# Reading a nanobody interface with a Fusarium MADS-box protein

The starting design is a 123-residue nanobody with no reliably predicted position on its target, a MADS-box domain-containing protein from Fusarium, or possibly one domain of it. None of these binders has been made or tested; structures and binding effects alike are computed.

Target sequence: MAVVENTCVRKRDRSNENFKKKWSTLKNNGLIIHQVYNAEVYVCIRRKGEKYEFKSTNKALPLSDEEKVGVTDIIYLL

Starting binder: QVQLQESGGGLVQAGGSLRLSCTTSGFTFSINVLSWFRQAPGEEREFVGAINWNNGRPDYADSVKGRFTISRDNAKNTFYLQMNSLKTEDTAVYYCAAYVPESLVSSYIKRYWGQGTQVTVSS

Backbone model:
């Protein structure tokens, strides 16, 4: 029996919903890191022309160019 | 009406156990993080532990790791602090806190406090 797949199932793109769930989990972890370790946490994501930002406090800012000198742990993925 | 209500506090001897409850109600938006704090007389509130609501994973301050456990019961909108091997240093008012988006359109997370429940550990 040939079953015609309903393209409406494939048209439901859940990637944006899944991304927002992952982002929410990540920023919740950032808040907990701030609480447990008294650390200032900054996270920024750019995706599909949108920007997502979490700051644990008003002082949790991206590193300035001067502050990037002497960073303890640097990891880049290319 | 947003409400957090702690319960289960009391007097317990050192080495004993106690379970605190925090019942949540009236939240319009999904809770991001629930946390326990405590405050001894004359001191600032101190972080005890938190649970990431999305995955149920807890984290703890070093002073309570291995002795305290956070859990939740989604059916009752309640989360718990199980305190074992209690020490006199654990004597404090314990507060739960919920971190929730301020609105659908706001960039800010708002923190709501309960009224607190007293835990007294006697030697």
């Amino acid at each position: 029996m040939a079953v015609v797949e309903n393209t409406c199932v494939r048209k439901r793109d859940r990637s944006n919903e899944n991304f927002k769930k992952k982002w929410s989990t990540l920023k919740n972890n950032g808040l907990i890191i701030h609480q447990v370790y008294n650390a200032e946490v900054y996270v920024c994501i750019r995706r599909k022309g949108e920007k997502y930002e979490f700051k644990s406090t008003n002082k949790a800012l991206p590193l300035s160019d001067e502050e990037k000198v002497g960073v303890t742990d640097i990891i880049y993925l290319l | 009406q947003v409400q957090l209500q702690e319960s289960g506090g009391g007097l317990v001897q050192a080495g004993g156990s106690l379970r605190l409850s925090c019942t949540t109600s009236g939240f319009t938006f999904s809770i991001n993080v629930l946390s326990w704090f405590r405050q001894a007389p004359g001191e600032e509130r101190e972080f005890v532990g938190a649970i990431n609501w999305n995955n149920g994973r807890p984290d703890y301050a070093d002073s309570v790791k291995g002795r305290f456990t956070i859990s939740r019961d989604n059916a009752k909108n309640t989360f718990y602090l199980q305190m074992n091997s209690l020490k006199t240093e654990d004597t404090a008012v314990y507060y739960c806190a919920a971190y929730v988006p301020e609105s659908l359109v706001s960039s800010y997370i708002k923190r709501y406090w309960g009224q607190g429940t007293q835990v007294t550990v006697s030697s």

Residues are numbered sequentially along each chain, not by an antibody scheme, and CDR1, CDR2 and CDR3 are the binder's variable loops. Each step makes replacements in the incumbent, the best design so far, and is judged against it.

## Step 1

Problem: Does changing the binder's tyrosine 99 to tryptophan affect how it binds the target?

Solution: It seems to: predicted binding weakens. This CDR3 replacement enlarges the aromatic side chain and removes its hydroxyl. Neither version has a dependable pose, so contacts cannot explain the loss. The starting design stays.

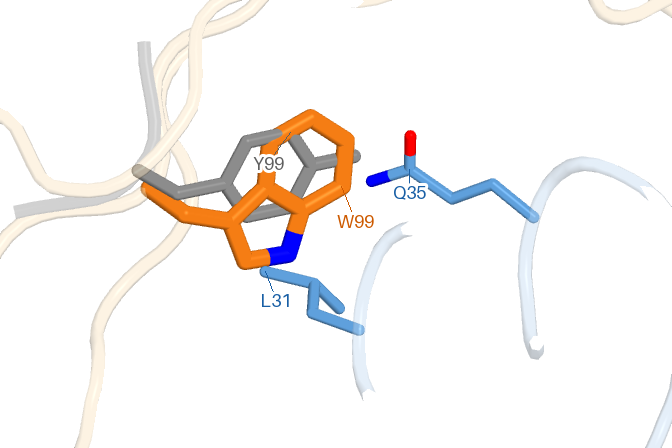
Tyrosine 99 to tryptophan, with the old side chain gray, the new one orange, and target Leu31 and Gln35 blue. Here and below, any dashes link polar atoms that lie close in one sampled model; the text follows the consensus of the predictions, so the two can differ.

## Step 2

Problem: Is binding enhanced by changing the binder's arginine 111 to glutamate?

Solution: No, predicted binding is essentially unaltered. The charge at this CDR3 position is reversed, but the binder's placement remains uncertain, leaving no contacts to compare. Arg111 is kept.

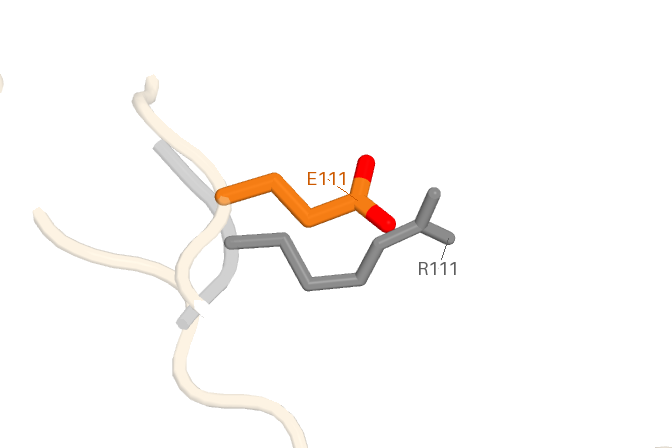
Arginine 111 to glutamate, with no target residue near enough to draw.

## Step 3

Problem: True or false: changing the binder's proline 101 to phenylalanine and valine 105 to tyrosine strengthens binding?

Solution: True, predicted binding improves, and a credible pose appears. In CDR3, Phe101 lies against target Lys27 and Phe54, while Tyr105 rests on target Tyr52. The rings plausibly offer broad surfaces to the target's aromatic residues and lysine's hydrocarbon stem. This step cannot divide the credit, and both replacements enter the new incumbent.

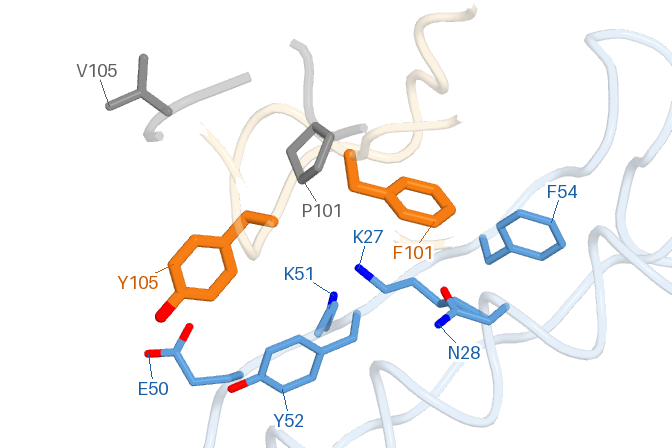
Proline 101 to phenylalanine and valine 105 to tyrosine, near target Lys27, Glu50, Tyr52 and Phe54.

## Step 4

Problem: Does changing the binder's asparagine 32 to serine and aspartate 59 to isoleucine affect binding?

Solution: It seems to: modelled binding weakens. In the incumbent, CDR1's Asn32 hydrogen-bonds to target Ser24 and Asn28, and CDR2's Asp59 touches target Ile32. The variant cannot be placed reliably. Serine may be too short for asparagine's bonds, but either replacement could be responsible. Neither is kept.

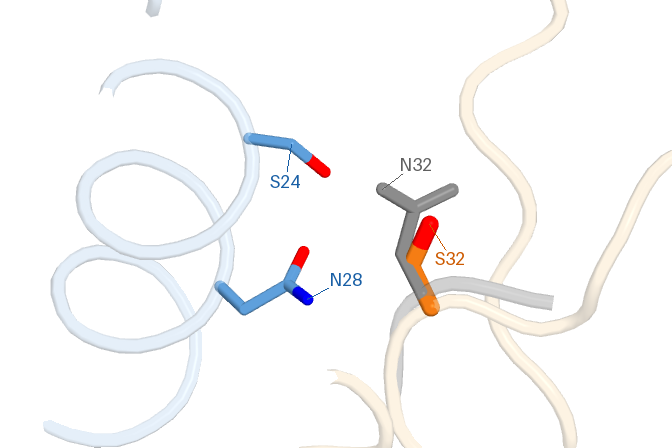
Asparagine 32 to serine, beside target Ser24 and Asn28.

## Step 5

Problem: Is binding enhanced by changing the binder's phenylalanine 101 to asparagine?

Solution: No, predicted binding is diminished. A small polar amide replaces the ring that meets target Lys27 and Phe54, and the pose becomes uncertain. Since the binder's Tyr105 is still present, Phe101 appears to contribute in its own right. It stays.

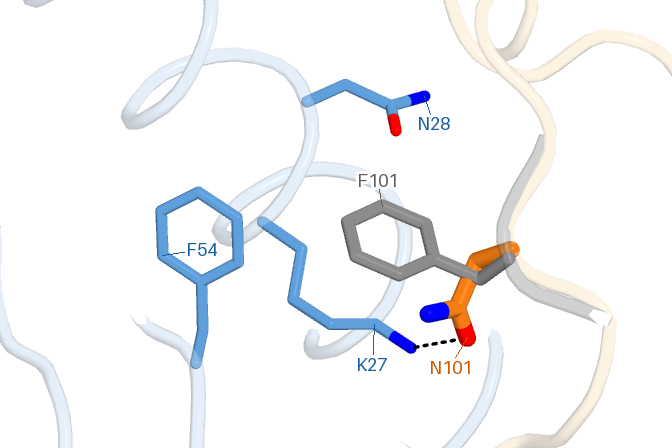
Phenylalanine 101 to asparagine, with target Lys27, Asn28 and Phe54.

## Step 6

Problem: True or false: changing the binder's valine 33 to tyrosine strengthens binding?

Solution: False; computed binding gets much weaker. Val33 of CDR1 nestles against Asn28, Leu31 and Ile32 on a target helix. With tyrosine there is no convincing pose, perhaps because a large ring cannot fit so near the helix. The incumbent stands.

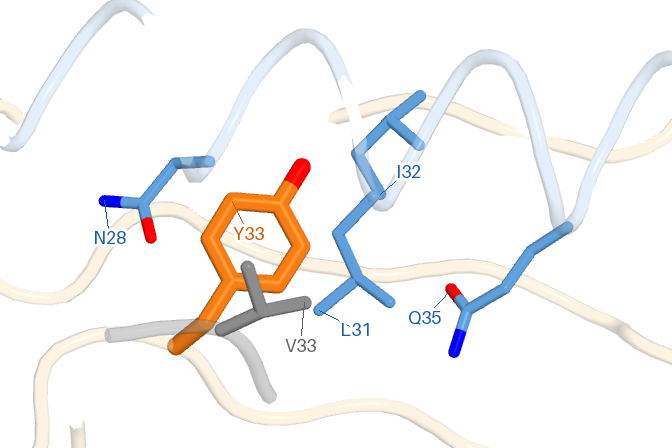
Valine 33 to tyrosine, with target Asn28, Leu31, Ile32 and Gln35.

## Step 7

Problem: Does changing the binder's asparagine 54 to tyrosine and tyrosine 105 to leucine make a difference to binding?

Solution: It seems to: predicted binding weakens. Asn54 in CDR2 hydrogen-bonds to target Ser24 and Thr25, while Tyr105 leans on target Tyr52. The variant, whose position is unresolved, gives up both an amide suited to hydroxyl partners and an aromatic pairing. Either loss could matter, and both replacements are dropped.

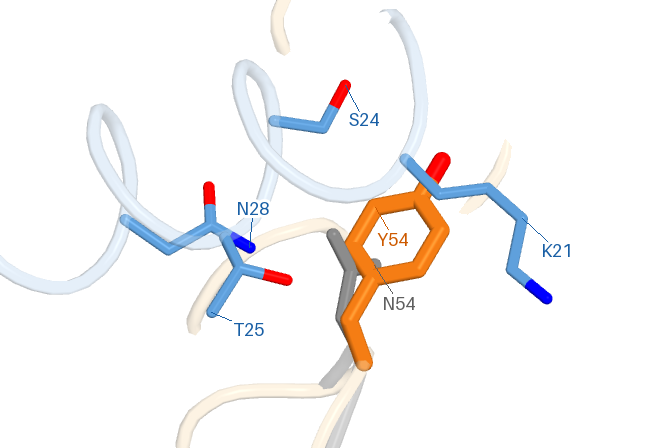
Asparagine 54 to tyrosine, near target Lys21, Ser24, Thr25 and Asn28.

## Step 8

Problem: Is binding enhanced by changing the binder's asparagine 32 to glutamine?

Solution: No, it is predicted to diminish, and the pose is no longer dependable. Glutamine keeps the amide but carries it one carbon farther out. This suggests that the fit against target Ser24 and Asn28 depends on reach as well as chemistry. Asn32 remains.

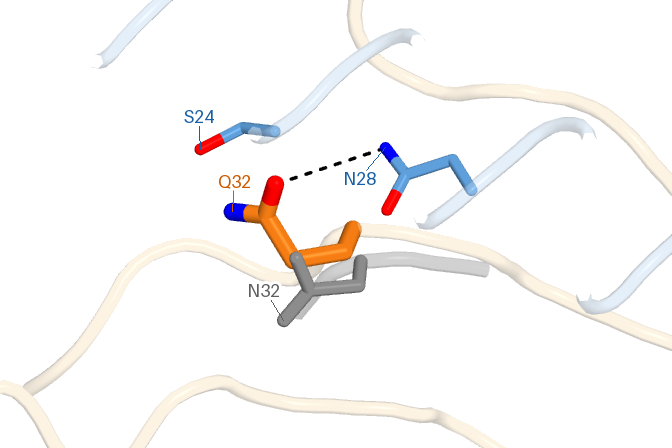
Asparagine 32 to glutamine, beside target Ser24 and Asn28.

## Step 9

Problem: True or false: changing the binder's valine 33 to isoleucine strengthens binding?

Solution: False; predicted binding falls sharply, with no trustworthy placement. Isoleucine is hydrophobic and branched like valine, and only one carbon larger. Together with the tyrosine result, this implies very little spare room against target Asn28, Leu31 and Ile32. Val33 is retained.

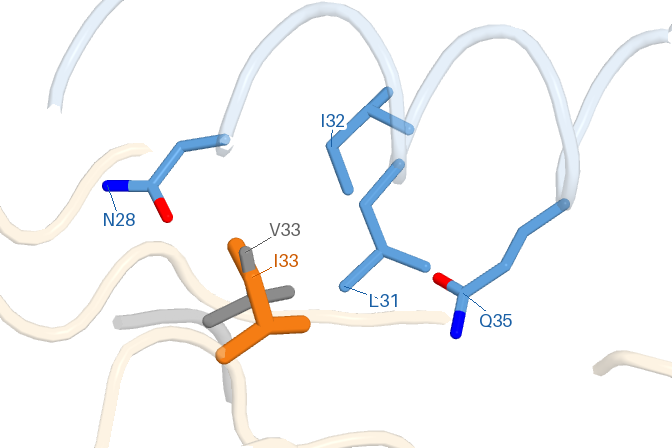
Valine 33 to isoleucine, with target Asn28, Leu31, Ile32 and Gln35.

## Step 10

Problem: Does changing the binder's asparagine 32 to tyrosine affect binding?

Solution: It seems to: modelled binding weakens greatly. Asn32 sits close enough to target Asn28 to bond through both backbone and side chain. A bulky ring probably disrupts that approach, although the variant gives no reliable pose to check. The incumbent is unchanged.

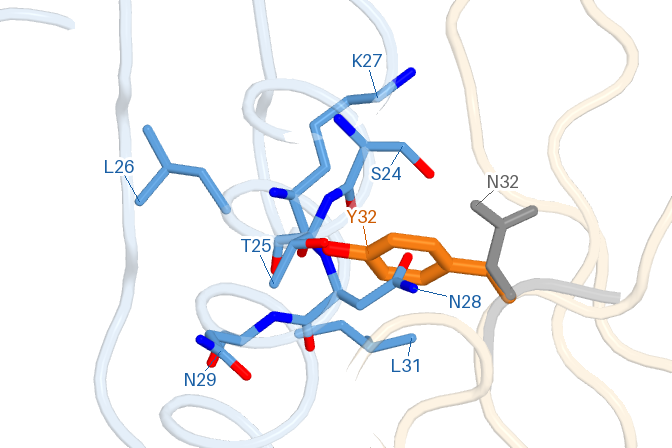
Asparagine 32 to tyrosine, laid onto the earlier design's pose, with target residues including Ser24, Lys27 and Asn28.

## Step 11

Problem: Is binding enhanced by changing the binder's serine 35 to leucine and asparagine 52 to histidine?

Solution: No, predicted binding is greatly diminished. Ser35 in CDR1 hydrogen-bonds to target Gln35, and Asn52 in CDR2 bonds to target Asn28, Asn29 and the backbone of Thr25. The variant has no clear placement. Leucine lacks the hydroxyl and histidine reshapes the bonding group, so either could upset this polar network. Neither is adopted.

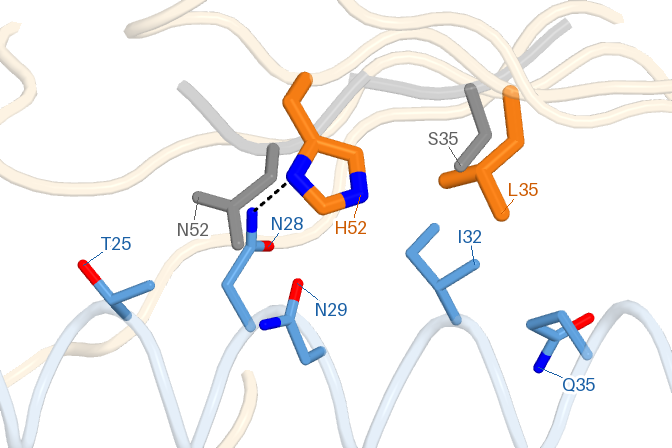
Serine 35 to leucine and asparagine 52 to histidine, with target Thr25, Asn28, Asn29 and Gln35.

## Step 12

Problem: True or false: changing the binder's tyrosine 99 to leucine strengthens binding?

Solution: False; computed binding gets far weaker. In the incumbent, Tyr99 lies against target Leu31 and Gln35 and hydrogen-bonds to the latter. Leucine's side chain cannot make that bond, and the pose becomes doubtful. Since tryptophan also loses in step 1, the site seems to favor tyrosine's particular size and polar tip. Tyr99 stays.

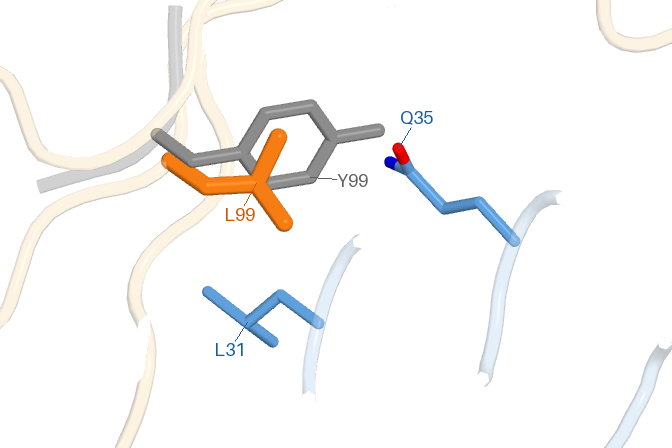
Tyrosine 99 to leucine, beside target Leu31 and Gln35.

## Step 13

Problem: Does changing the binder's asparagine 32 to lysine alter binding?

Solution: It seems to: predicted binding drops steeply, leaving no credible pose. Asparagine can both donate and accept hydrogen bonds near target Ser24 and Asn28, whereas lysine's long, charged side chain only donates. A compact amide again looks the better match and is kept.

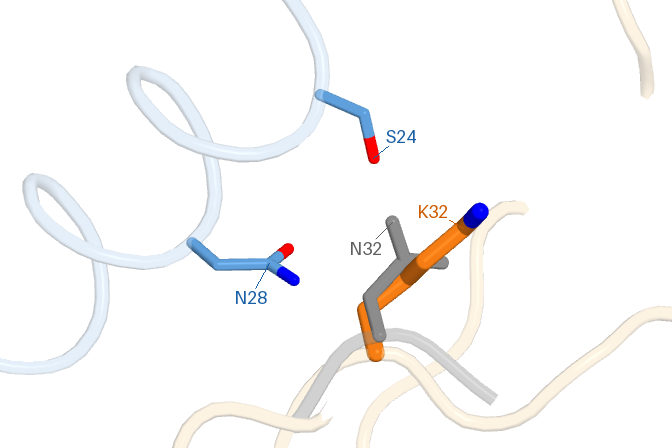
Asparagine 32 to lysine, beside target Ser24 and Asn28.

## Step 14

Problem: Is binding enhanced by changing the binder's aspartate 59 to methionine?

Solution: Yes, predicted binding is enhanced. Aspartate touches target Ile32, while methionine reaches Val36 as well. Elsewhere, the binder's Tyr105 gains contact with target Glu50. A flexible, nonpolar chain plausibly suits the Ile32 and Val36 patch better than a charge does. Isoleucine is nonpolar too, but in step 4 its effect is entangled with the loss of binder Asn32. Met59 joins the incumbent.

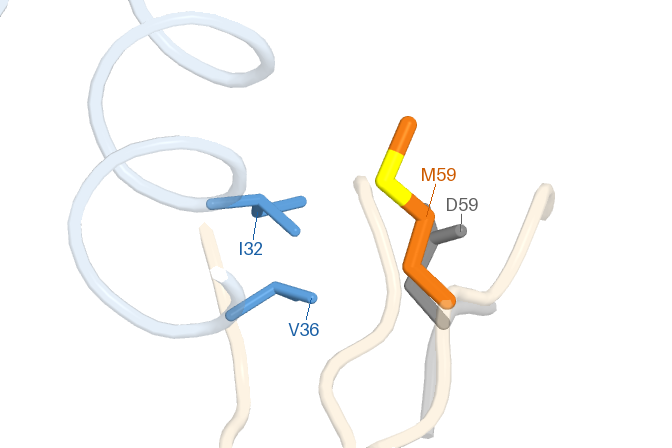
Aspartate 59 to methionine, with target Ile32 and Val36.

## Step 15

Problem: True or false: changing the binder's serine 35 to threonine and isoleucine 51 to tyrosine strengthens binding?

Solution: False; modelled binding gets much weaker. Ser35 bonds to target Gln35, while CDR2's Ile51 only grazes target Ile32. The variant's placement is uncertain. Threonine's extra methyl might crowd the bond, or tyrosine might distort the loop, but the effects cannot be separated. Both are discarded.

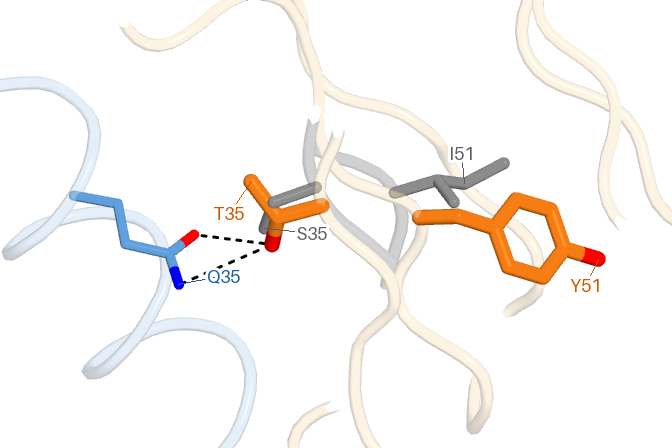
Serine 35 to threonine and isoleucine 51 to tyrosine, with target Gln35.

## Step 16

Problem: Does changing the binder's asparagine 32 to valine and phenylalanine 101 to histidine affect binding?

Solution: It seems to: predicted binding weakens. Val32 still touches target Asn28 and keeps the backbone bond to it, but loses the side-chain bond. His101 hydrogen-bonds to target Lys27 in place of phenylalanine's packing against Lys27 and Phe54. The binder's Leu104 also loses its contacts with target Lys20 and Trp23. The new bond apparently cannot repay these combined losses, and the incumbent holds.

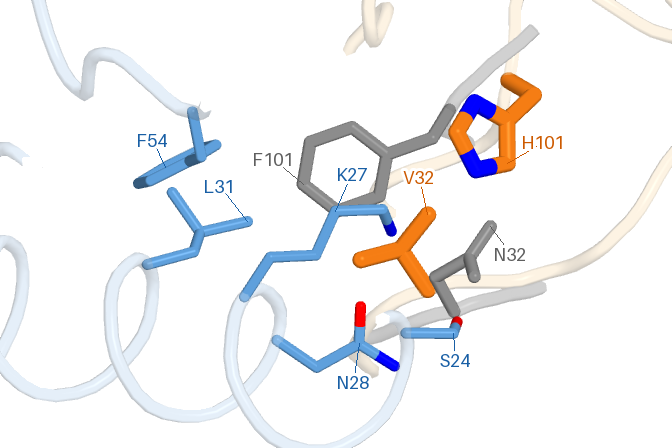
Asparagine 32 to valine and phenylalanine 101 to histidine, with target Ser24, Lys27, Asn28 and Phe54.

## Step 17

Problem: Is binding enhanced by changing the binder's isoleucine 109 to proline?

Solution: Yes, predicted binding is greatly enhanced. This CDR3 position trades contact with target Phe54 for Leu31. Nearby, the backbone of binder Ser106 gains a hydrogen bond to target Lys27, while binder Ser107 settles against target Glu53 and bonds backbone to backbone with Lys55. Proline restricts backbone rotation, so it may hold the loop in a shape that fits the target's strand. Pro109 is carried forward.

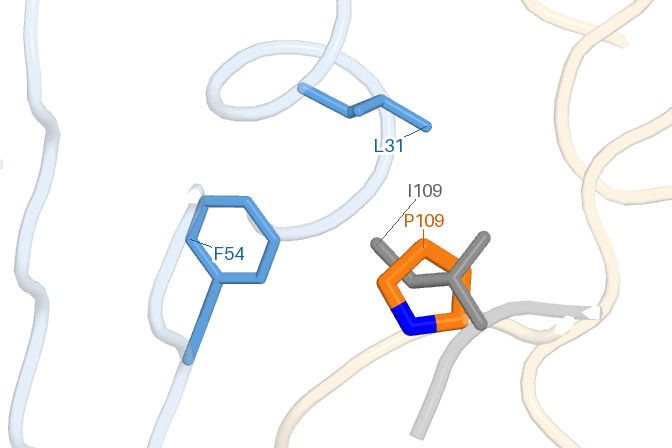
Isoleucine 109 to proline, with target Leu31 and Phe54.

## Step 18

Problem: True or false: changing the binder's tyrosine 99 to histidine and serine 106 to lysine strengthens binding?

Solution: False; computed binding gets weaker. His99 keeps the contact with target Leu31 and the bond to Gln35, but no longer packs against Gln35. Lys106 preserves the backbone bond to target Lys27. The smaller ring or the added positive charge near that lysine could be responsible. Neither replacement is kept.

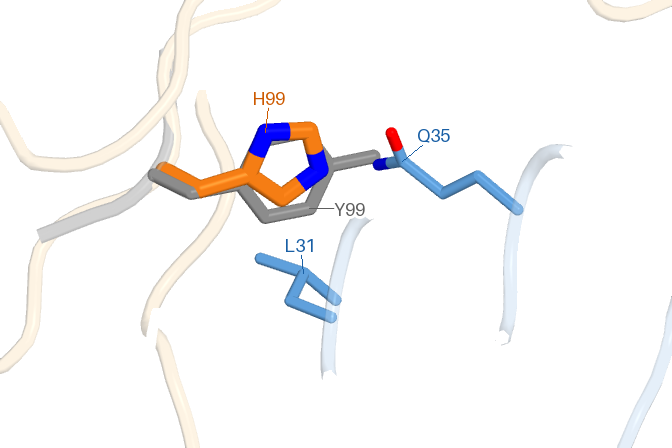
Tyrosine 99 to histidine, beside target Leu31 and Gln35.

## What this target wants

The best design comes from step 17 and carries Met59, Phe101, Tyr105 and Pro109. It is predicted to bind far better than the start, with moderate confidence in the modelled interface.

Final binder: QVQLQESGGGLVQAGGSLRLSCTTSGFTFSINVLSWFRQAPGEEREFVGAINWNNGRPMYADSVKGRFTISRDNAKNTFYLQMNSLKTEDTAVYYCAAYVFESLYSSYPKRYWGQGTQVTVSS

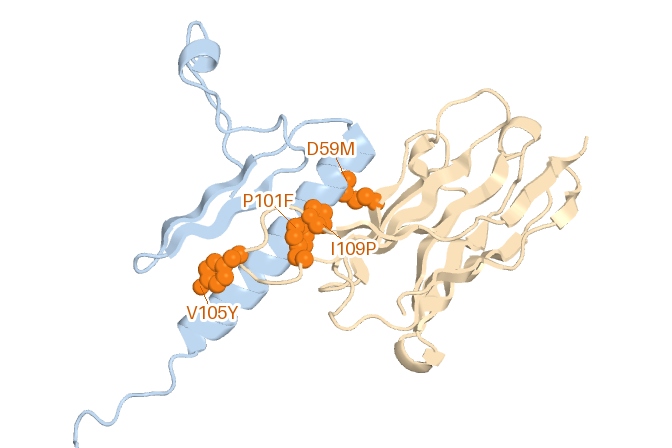
The whole final complex, with the target pale blue, the binder pale orange, and side chains that differ from the start as orange spheres.

Along the target's helix, the predictions favor compact polar side chains: binder Asn32, Asn52 and Asn54 facing the patch of target Ser24, Thr25, Asn28 and Asn29, and binder Ser35 facing target Gln35. Of these, only Asn32 is varied alone. They also favor a small hydrophobic residue, valine, at binder position 33, tyrosine at 99 against target Leu31 and Gln35, and a long nonpolar chain at 59, where methionine ends up against target Ile32, Val36 and Tyr37.

Toward the target's strand, they favor aromatic rings at binder positions 101 and 105, meeting target Phe54 and Tyr52 respectively, although Tyr105 is never isolated. Proline is preferred at 109, apparently because it helps the neighboring backbone bond to target Lys27 and Lys55.

The predictions argue against extra bulk at binder positions 32 and 33, swapping out the tyrosine at 99, and smaller polar residues at 101. Close to this helix, even one added carbon can lower predicted binding.